# Designing an antibody against an HTH crp-type domain-containing protein

The target is an HTH crp-type domain-containing protein from Streptomycetaceae, or possibly one domain of it.

Target sequence: MMLYSSTALWSILPDLDLPPATMRVLARLQSVQQPGGLIVESQVDMAGALGLSQVTVSRSMRTLRERNLVIGPRGAKRLHPLIAGYASSEDYERAAIEAVRRDDIPDITVPLYVQPPPRVGHAPPLSAVS

Starting antibody Fv, numbered sequentially along each chain: VH: EVQLVESGGGLVQPGGSLRLSCAASEFPISKRNISWVRQAPGKGLEWVSVINRRGNIYYADSVKGRFTISRDNSKNTLYLQMNSLRAEDTGVYYCARLLSIEKNYWGQGTLVTVSS VL: DIQMTQSPSSLSASVGDRVTITCQASQDIFNFLNWYQQKPGKAPKLLIFDASKLATGVPSRFSASGSGTDFTFTISSLQPEDIATYYCHQAMSNPSTFGQGTRLEIK

A model of the two together, with the target as the first chain:
Amino acid sequence: MMLYSSTALWSILPDLDLPPATMRVLARLQSVQQPGGLIVESQVDMAGALGLSQVTVSRSMRTLRERNLVIGPRGAKRLHPLIAGYASSEDYERAAIEAVRRDDIPDITVPLYVQPPPRVGHAPPLSAVS
Amino acid sequence: EVQLVESGGGLVQPGGSLRLSCAASEFPISKRNISWVRQAPGKGLEWVSVINRRGNIYYADSVKGRFTISRDNSKNTLYLQMNSLRAEDTGVYYCARLLSIEKNYWGQGTLVTVSS
Amino acid sequence: DIQMTQSPSSLSASVGDRVTITCQASQDIFNFLNWYQQKPGKAPKLLIFDASKLATGVPSRFSASGSGTDFTFTISSLQPEDIATYYCHQAMSNPSTFGQGTRLEIK
């Protein structure tokens, strides 16, 4: 099933400085996500699908959570709203506005990038990274 | 329990200045969006200003250039510096955390009276 | 700036009546709309968030609906403690504007 997503992940990817295995895990999450970025695949199944050890997948997921690329409680993990896929462009736009306006959704951490200027109160363009 | 406590209100003459404080407990103000909202006697709610968790600051047109929002993260306190006060600035000033979740938080307000 | 037009400005009703208040935004605000109750001398209290969701502890006689530009707030059976002023509030963009308010009185 095709989902709508912005190019935001691609815009920041060079500056995320992710290890190769972590990049593969992130790509897997992008490919298996449910609408809104919901992750239902287990780490065991993910390890099998990628030909990686469970330790490597666990380590990779920890890195993704440390960067807020994956958020949410155990049992309800999801991709960050700005990099998730949605059933429609309107769903993305609403989720992007929510991510900016709510104070309980953390910002993605980009370690090699000088932080962008603070964002104003409207949804970013689909191609923008915060 | 999350609390917001305003202080610093009082009587001031037109053209005067006043600084309001909003002390927060149980959460760091640097991590949240905190707004000032005012209400003139017998009138409706008017949004005044916000400083968001990213440090961006916005003002209502009616106060731009006269009011300055700021915060001191070490004291967990938000400030509203009000200069060139006018009679129409009279009202109860609330600080509030409005957009967090299904529950938001308001202080009890501090009264500002601008009168000769 | 997004203008919020609230109707009616005041309303009298009897205990047990169904009460309806409307709010119109000058542009699409999706579901980023809140409803507040304010009793005299008190800070506002959140009743409804995201256009239709009840805040914690709010009685089920309160409800709301709408999206885009047209929003409706309803008290299914008015109670004496519901005497208050009600405000809609758009939470999409700054300035985060309120409607003018609706004063609700019991006959």
């Amino acid at each position: 099933m095709m989902l709508y997503s912005s190019t935001a992940l691609w815009s920041i990817l060079p500056d995320l400085d992710l290890p190769p295995a972590t990049m593969r895990v992130l790509a897997r999450l992008q490919s298996v996500q449910q609408p809104g970025g919901l992750i239902v695949e287990s780490q065991v199944d993910m390890a099998g699908a990628l030909g990686l050890s469970q330790v490597t997948v666990s380590r990779s997921m920890r890195t993704l959570r440390e960067r807020n690329l994956v958020i949410g409680p155990r049992g309800a993990k999801r991709l960050h709203p700005l990099i998730a896929g949605y059933a429609s462009s309107e769903d993305y736009e609403r989720a992007a506005i929510e991510a900016v306006r709510r104070d309980d959704i953390p910002d993605i951490t980009v370690p090699l990038y000088v932080q962008p200027p603070p964002r104003v109160g409207h949804a970013p363009p689909l191609s923008a990274v915060s | 329990e999350v609390q917001l406590v305003e202080s610093g209100g009082g009587l001031v003459q037109p053209g005067g200045s006043l600084r309001l404080s909003c002390a927060a407990s149980e959460f760091p103000i640097s991590k949240r969006n905190i707004s000032w909202v005012r209400q003139a006697p017998g009138k409706g709610l008017e949004w005044v200003s916000v400083i968001n968790r990213r440090g961006n600051i916005y003002y209502a047109d009616s106060v731009k250039g006269r009011f300055t929002i700021s915060r001191d993260n070490s004291k967990n306190t938000l400030y509203l510096q009000m200069n060139s006060l006018r009679a129409e600035d009279t009202g109860v000033y609330y600080c509030a955390r409005l957009l967090s979740i299904e529950k938001n938080y308001w202080g009890q307000g501090t009264l500002v009276t601008v009168s000769s | 700036d997004i203008q919020m037009t609230q109707s009616p400005s005041s309303l009298s009703a009897s205990v047990g009546d169904r009460v309806t208040i409307t709010c119109q935004a000058s542009q699409d605000i999706f579901n980023f709309l809140n409803w507040y109750q304010q009793k005299p001398g008190k800070a506002p209290k959140l009743l409804i968030f995201d256009a239709s969701k009840l805040a914690t502890g709010v009685p089920s006689r309160f409800s709301a609906s709408g999206s885009g530009t047209d929003f409706t707030f309803t008290i299914s059976s008015l109670q004496p403690e519901d005497i208050a002023t009600y405000y809609c509030h758009q939470a999409m963009s700054n300035p985060s504007t309120f409607g003018q308010g609706t004063r609700l009185e019991i006959k």

Every structure and outcome here is a computed prediction, not a laboratory measurement.

## Heavy-chain contacts with the target's loops

Heavy-chain Asn56 hydrogen-bonds to the backbone of target Arg119, and heavy-chain Arg97 forms a salt bridge with target Asp103. Would N56Q/R97K strengthen the antibody's grip?

Result: No, the predicted grip is far weaker, and the starting design remains the running best. Both substitutions are conservative, yet no reliable binding arrangement emerges, and their effects cannot be separated.

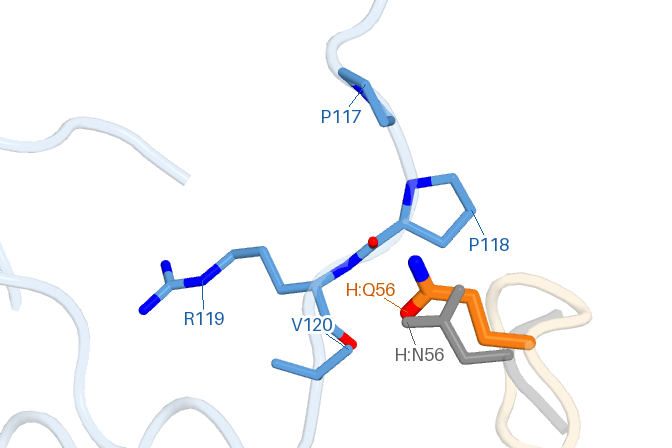
Heavy-chain N56Q overlaid on the earlier pose near target Arg119, with the old side chain gray, the new one orange and target residues blue. In every panel, a dashed line is a polar contact in that particular model; the text follows the consensus of the predictions, so the two can differ.

In CDR-H1, heavy-chain Asn33 hydrogen-bonds to the backbone of target Arg101. It also rests against target Asp103 and bonds to it through its own backbone. Is N33K likely to strengthen binding?

Result: No, it is predicted to weaken binding greatly and is dropped. The antibody cannot be placed with confidence, perhaps because a long, charged lysine fits poorly where a short amide meets the target's backbone.

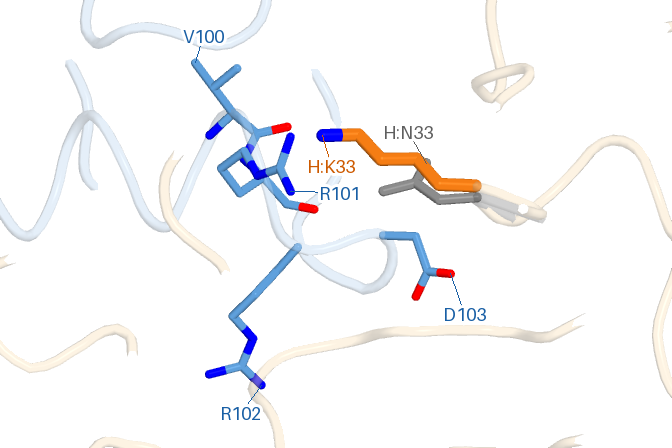
Heavy-chain N33K overlaid on the earlier pose beside target Arg101 and Asp103.

## The target helix and the loop beyond it

Heavy-chain Leu99, in CDR-H3, only grazes target Arg101, Arg102 and Asp103. Light-chain Phe30, in CDR-L1, lies against Glu93, Arg94 and Ile97 of the target helix. Should you worry that heavy-chain L99S/light-chain F30Y might wreck binding?

Result: No, the pair is expected to enhance it and becomes the running best. Ser99 nestles against target Arg102 and Asp103, making a backbone-to-backbone hydrogen bond with the latter. Tyr30 keeps the ring's contacts and adds a hydrogen bond to target Glu93. The small serine may let the backbones approach while tyrosine supplies a useful hydroxyl, but neither can be credited alone.

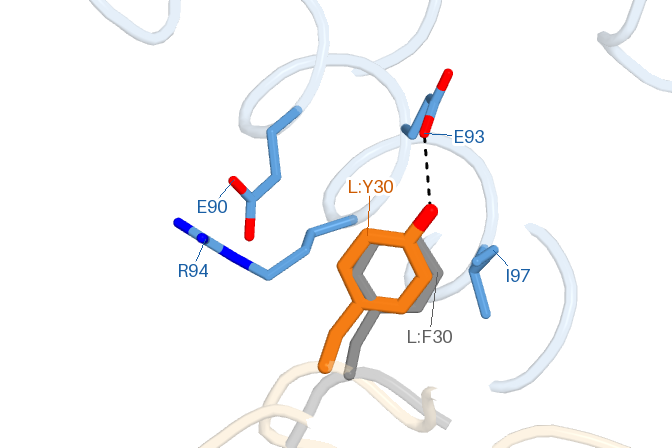
Light-chain F30Y with target Glu90, Glu93, Arg94 and Ile97.

Light-chain Phe32 sits against target Arg94, Ile97 and Glu98 on the same helix. Does F32H improve binding?

Result: No, it makes predicted binding much worse, so Phe32 stays. The variant has no dependable pose. Histidine is smaller and more polar, and probably covers target Ile97 and the neighboring side-chain stems less well.

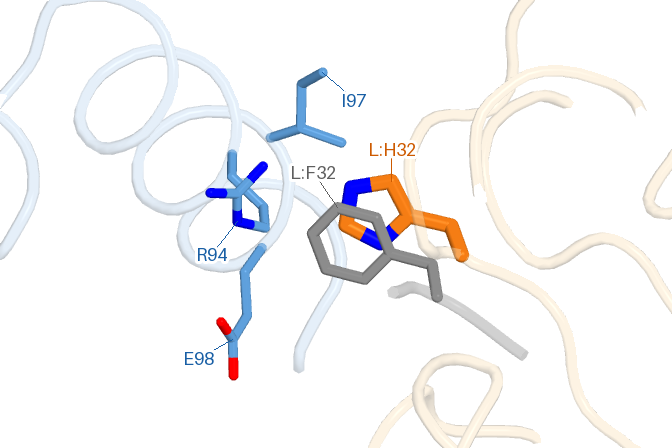
Light-chain F32H with target Arg94, Ile97 and Glu98.

Light-chain Asp50, in CDR-L2, lies near target Glu98, which shares its negative charge. Is D50H worth synthesizing if your goal is tighter binding?

Result: No, it is predicted to bind far worse and is set aside. No trustworthy contacts are available to explain why. One possibility is that the aspartate's attraction to the target's arginines outweighs its repulsion from Glu98.

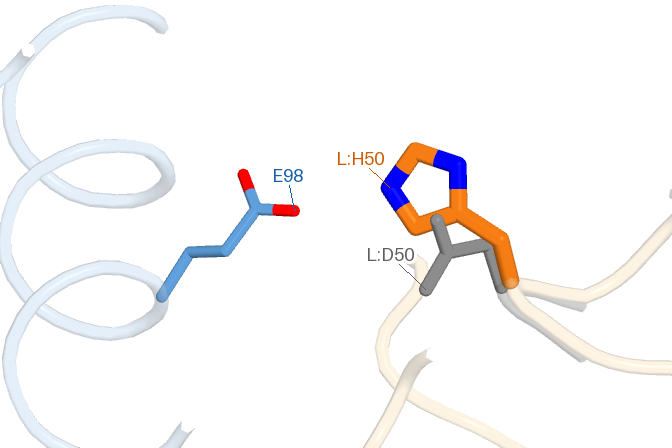
Light-chain D50H overlaid on the earlier pose near target Glu98.

## Around target Asp103 and Asp107

In CDR-H2, heavy-chain Arg53 leans on target Asp103, hydrogen-bonds to the backbone of target Ile105 and forms a salt bridge with target Asp107. Before R53V goes on an order sheet, does it hurt binding?

Result: Yes, modelled binding suffers badly, and Arg53 is retained. The complex becomes too uncertain to read, but valine has neither the charge nor the side-chain hydrogen-bond donors that this acidic loop appears to need.

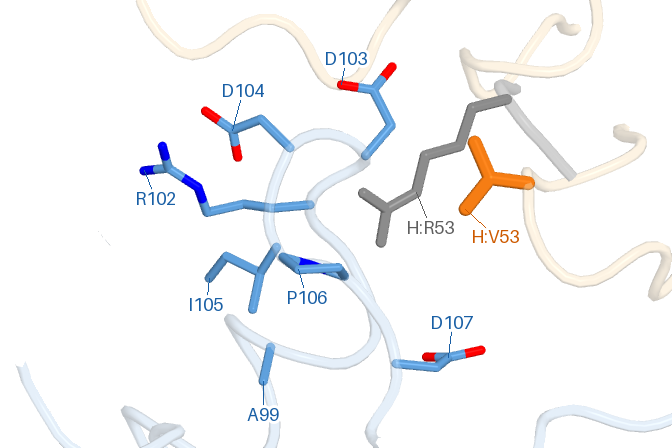
Heavy-chain R53V with target Asp103, Ile105 and Asp107.

Heavy-chain Ser99 touches target Arg102 and pairs backbones with target Asp103. Light-chain Tyr30 covers target Glu93, Arg94 and Ile97, hydrogen-bonding to the glutamate. Would heavy-chain S99I/light-chain Y30Q strengthen the grip?

Result: No, the computed grip is much weaker, so both residues stay. No convincing arrangement is found. Branched isoleucine may hold the backbones apart, and glutamine gives up the aromatic face, but either or both could be responsible.

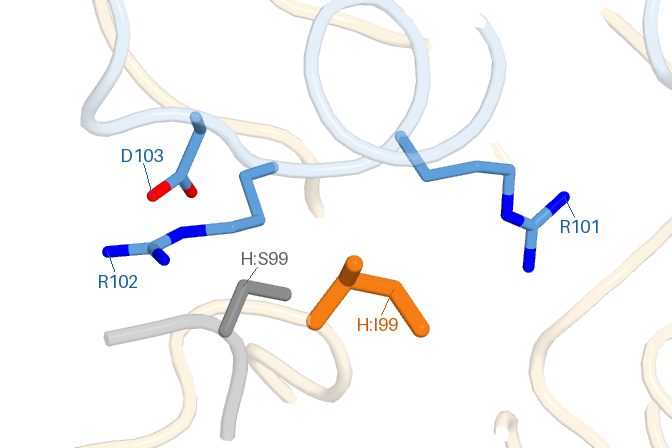
Heavy-chain S99I with target Arg101, Arg102 and Asp103.

Heavy-chain Lys31, in CDR-H1, makes only glancing contact with target Asp103. Is K31F likely to strengthen binding?

Result: No, a large loss is predicted, and the variant is discarded. Its placement is unreliable, and the lysine's faint contact does not explain the loss. A positive charge near the acidic loop may help even at a distance.

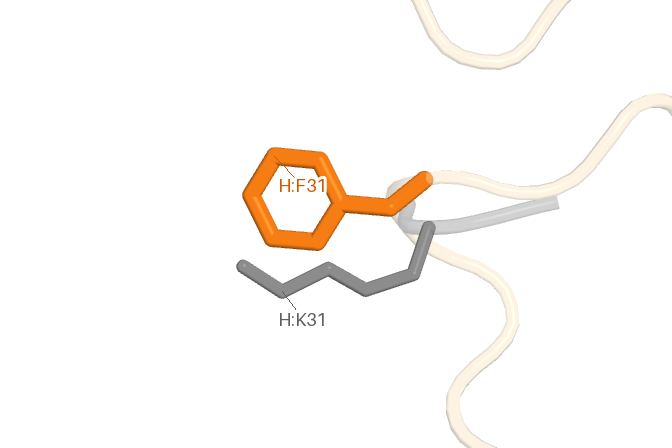
Heavy-chain K31F, with no target residue close enough to be drawn.

Heavy-chain Ile101, in CDR-H3, presses against target Arg102. Should you worry that I101M might damage binding?

Result: Yes, binding is predicted to worsen, so Ile101 stays. Methionine still meets target Arg102, leaving the contacts uninformative. The stiffer, branched isoleucine may support the loop's shape better.

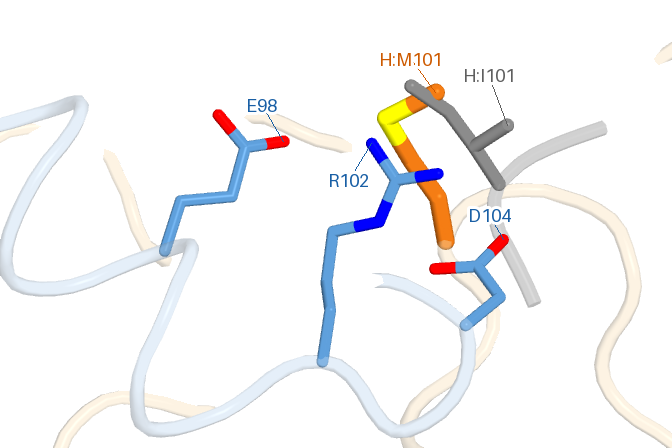
Heavy-chain I101M with target Glu98, Arg102 and Asp104.

Heavy-chain Arg53 still engages the target's Asp103, Ile105 backbone and Asp107. Does R53Y, which offers a large ring and a hydroxyl, improve binding?

Result: No, predicted binding is far worse, and the running best is unchanged. Again there is no reliable pose. Since both valine and tyrosine fare badly, arginine's charge and hydrogen bonding probably matter more than bulk.

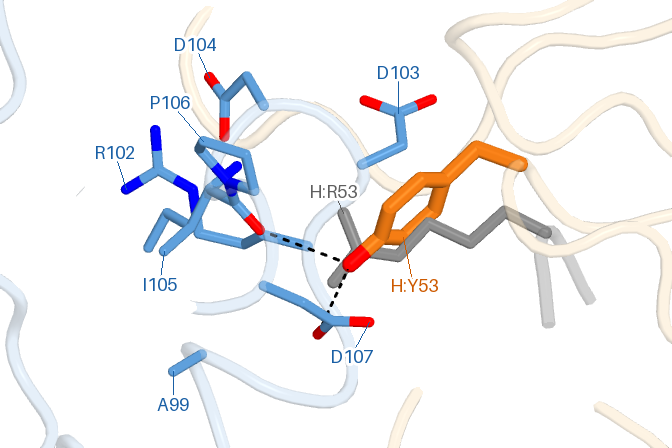
Heavy-chain R53Y with target Asp103, Ile105 and Asp107.

## The light chain facing target Arg94 and Arg101

Light-chain Asn31, in CDR-L1, just brushes target Arg94. Is N31D worth making for tighter binding?

Result: Yes, predicted binding improves, and this variant becomes the running best. Asp31 forms a salt bridge with target Arg94, as light-chain Asp50 now does too, and heavy-chain Ser100 gains a hydrogen bond to target Asp103. The likely benefit is a complementary charge added with almost no change in size.

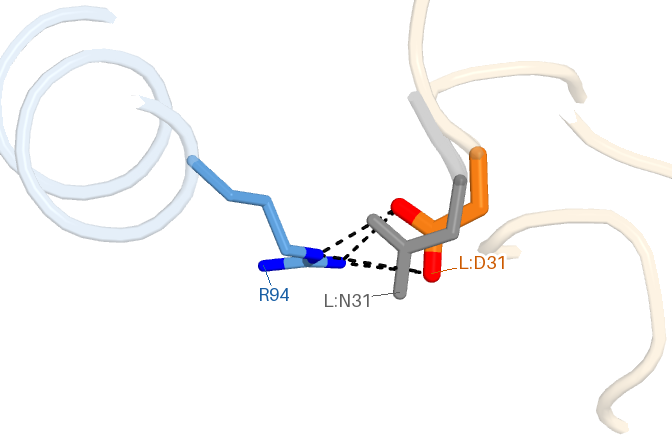
Light-chain N31D with target Arg94.

Light-chain Asp31 now pairs with target Arg94, while light-chain Ser93, in CDR-L3, scarcely reaches target Arg101. Before you order D31E/S93F, does it hurt binding?

Result: Yes, computed binding suffers greatly, and neither substitution is kept. Glu31 preserves the salt bridge, Phe93 only skims target Pro124 and Val129, and the antibody shifts. Light-chain Tyr30 and Phe32 lose their packing against target Arg94, while Phe32 and light-chain Asp50 pick up target Arg101. Heavy-chain Arg54 loses its hydrogen bond to the backbone of target Val100. Either larger side chain might disturb the fit along the helix.

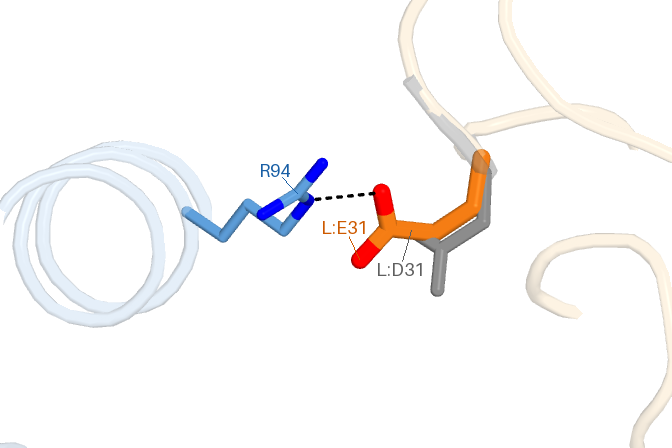
Light-chain D31E near target Arg94, with the old binder overlaid on the new pose.

Light-chain Ser93 and Ser96, both in CDR-L3, make only marginal contact with target Arg101. Would S93Y/S96Y strengthen the grip?

Result: No, the modelled grip weakens sharply, so both serines remain. Tyr93 finds no consistent partner, and Tyr96 hardly meets target Arg101. The pose moves, bringing light-chain Phe32 against that arginine but breaking its hydrogen bond to the backbone of light-chain Met92. Light-chain Tyr30 also loses target Arg94, and heavy-chain Ser100 loses its bond to target Asp103. This loop may lack room for the added bulk.

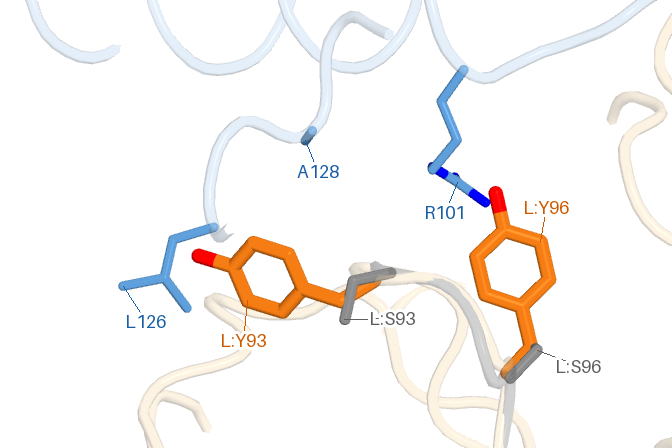
Light-chain S93Y/S96Y with target Arg101, Leu126 and Ala128, the old binder overlaid on the new pose.

Also in CDR-L3, light-chain Ala91 hydrogen-bonds through its backbone to target Arg101. Is A91S likely to strengthen binding?

Result: Yes, stronger binding is predicted, making this the running best. Ser91 keeps the same backbone bond, while heavy-chain Arg97 loses its salt bridge with target Asp103, so the contacts do not explain the gain. A small hydroxyl may simply suit these polar surroundings.

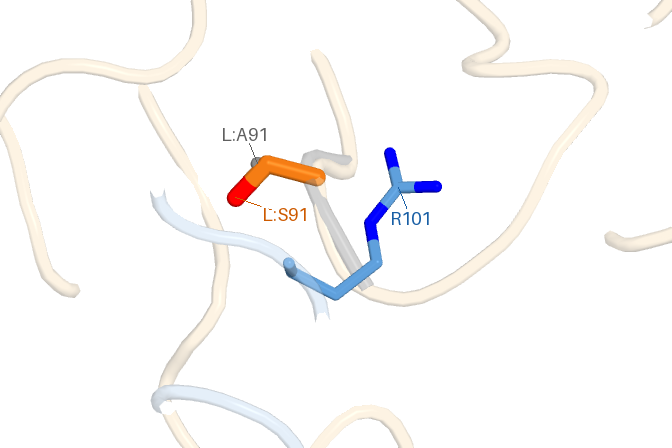
Light-chain A91S near target Arg101, with the old binder overlaid on the new pose.

Light-chain Phe32 rests on target Arg94, Ile97 and Glu98, and the backbone of light-chain Ser91 holds target Arg101. Should you worry that F32W/S91I might wreck binding?

Result: Yes, binding is predicted to become far worse, and the pair is rejected. Trp32 extends its contacts to target Arg101, and heavy-chain Arg53 gains a bond to the backbone of target Arg102. However, Ile91 loses its hydrogen bond, light-chain Tyr30 leaves target Glu90, and light-chain Met92 leaves target Ile97. Crowding by either substitution is a plausible cause.

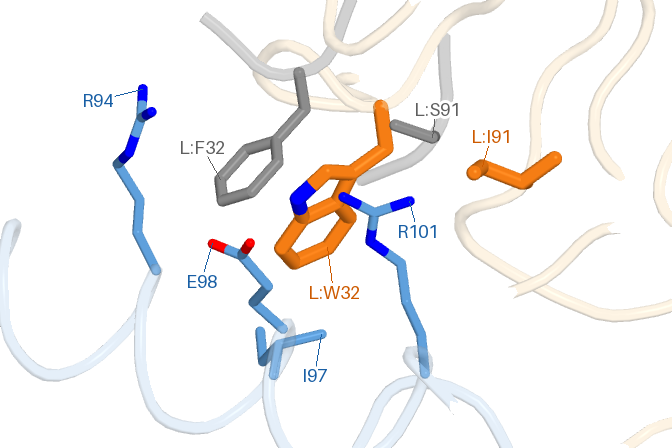
Light-chain F32W/S91I with target Arg94, Ile97, Glu98 and Arg101.

## The whole interface

The best design overall carries heavy-chain L99S and light-chain F30Y/N31D/A91S. It is predicted to bind far better than the starting design, with moderate confidence in the modelled interface.

Final sequence: VH: EVQLVESGGGLVQPGGSLRLSCAASEFPISKRNISWVRQAPGKGLEWVSVINRRGNIYYADSVKGRFTISRDNSKNTLYLQMNSLRAEDTGVYYCARLSSIEKNYWGQGTLVTVSS VL: DIQMTQSPSSLSASVGDRVTITCQASQDIYDFLNWYQQKPGKAPKLLIFDASKLATGVPSRFSASGSGTDFTFTISSLQPEDIATYYCHQSMSNPSTFGQGTRLEIK

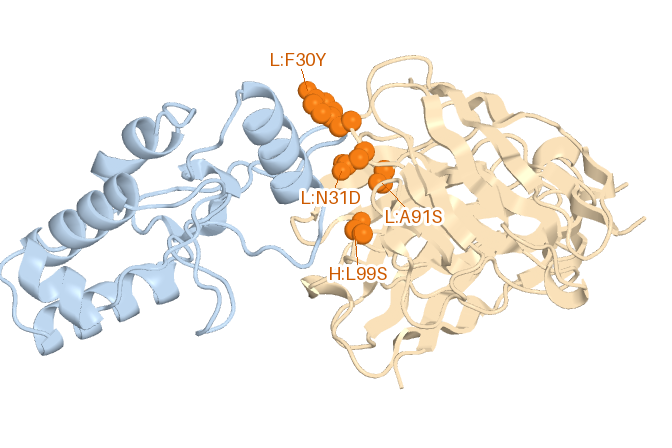
The final complex, with the target pale blue, the binder pale orange and side chains that differ from the start as orange spheres.

At the target's acidic loop, the predictions favor positive charge and close hydrogen bonding. Heavy-chain Arg32 pairs with target Asp103, and heavy-chain Arg53 and Arg54 with target Asp107. Compact, polar heavy-chain Asn33, Ser99 and Ser100 also bond to Asp103. Nearby, heavy-chain Lys31 is preferred to phenylalanine, and heavy-chain Ile101 to methionine.

Along the target helix, they favor aromatic light-chain Tyr30 and Phe32 over target Ile97, and a short acid, light-chain Asp31, beside target Arg94. Target Arg101 is held by light-chain Asn94 and the backbones of light-chain Ser91 and Met92. The support for light-chain Tyr30 and heavy-chain Ser99 comes only from changing them together.

The predictions argue against giving up the charge of heavy-chain Arg53, putting lysine at heavy-chain 33, or putting histidine at light-chain 32 or 50, even though Asp50 sits near a like charge. Bulky residues at light-chain 91, 93 and 96 also look risky, although each appears only in a double substitution. The favored changes are modest ones that add a hydroxyl or a matching charge while preserving the existing fit.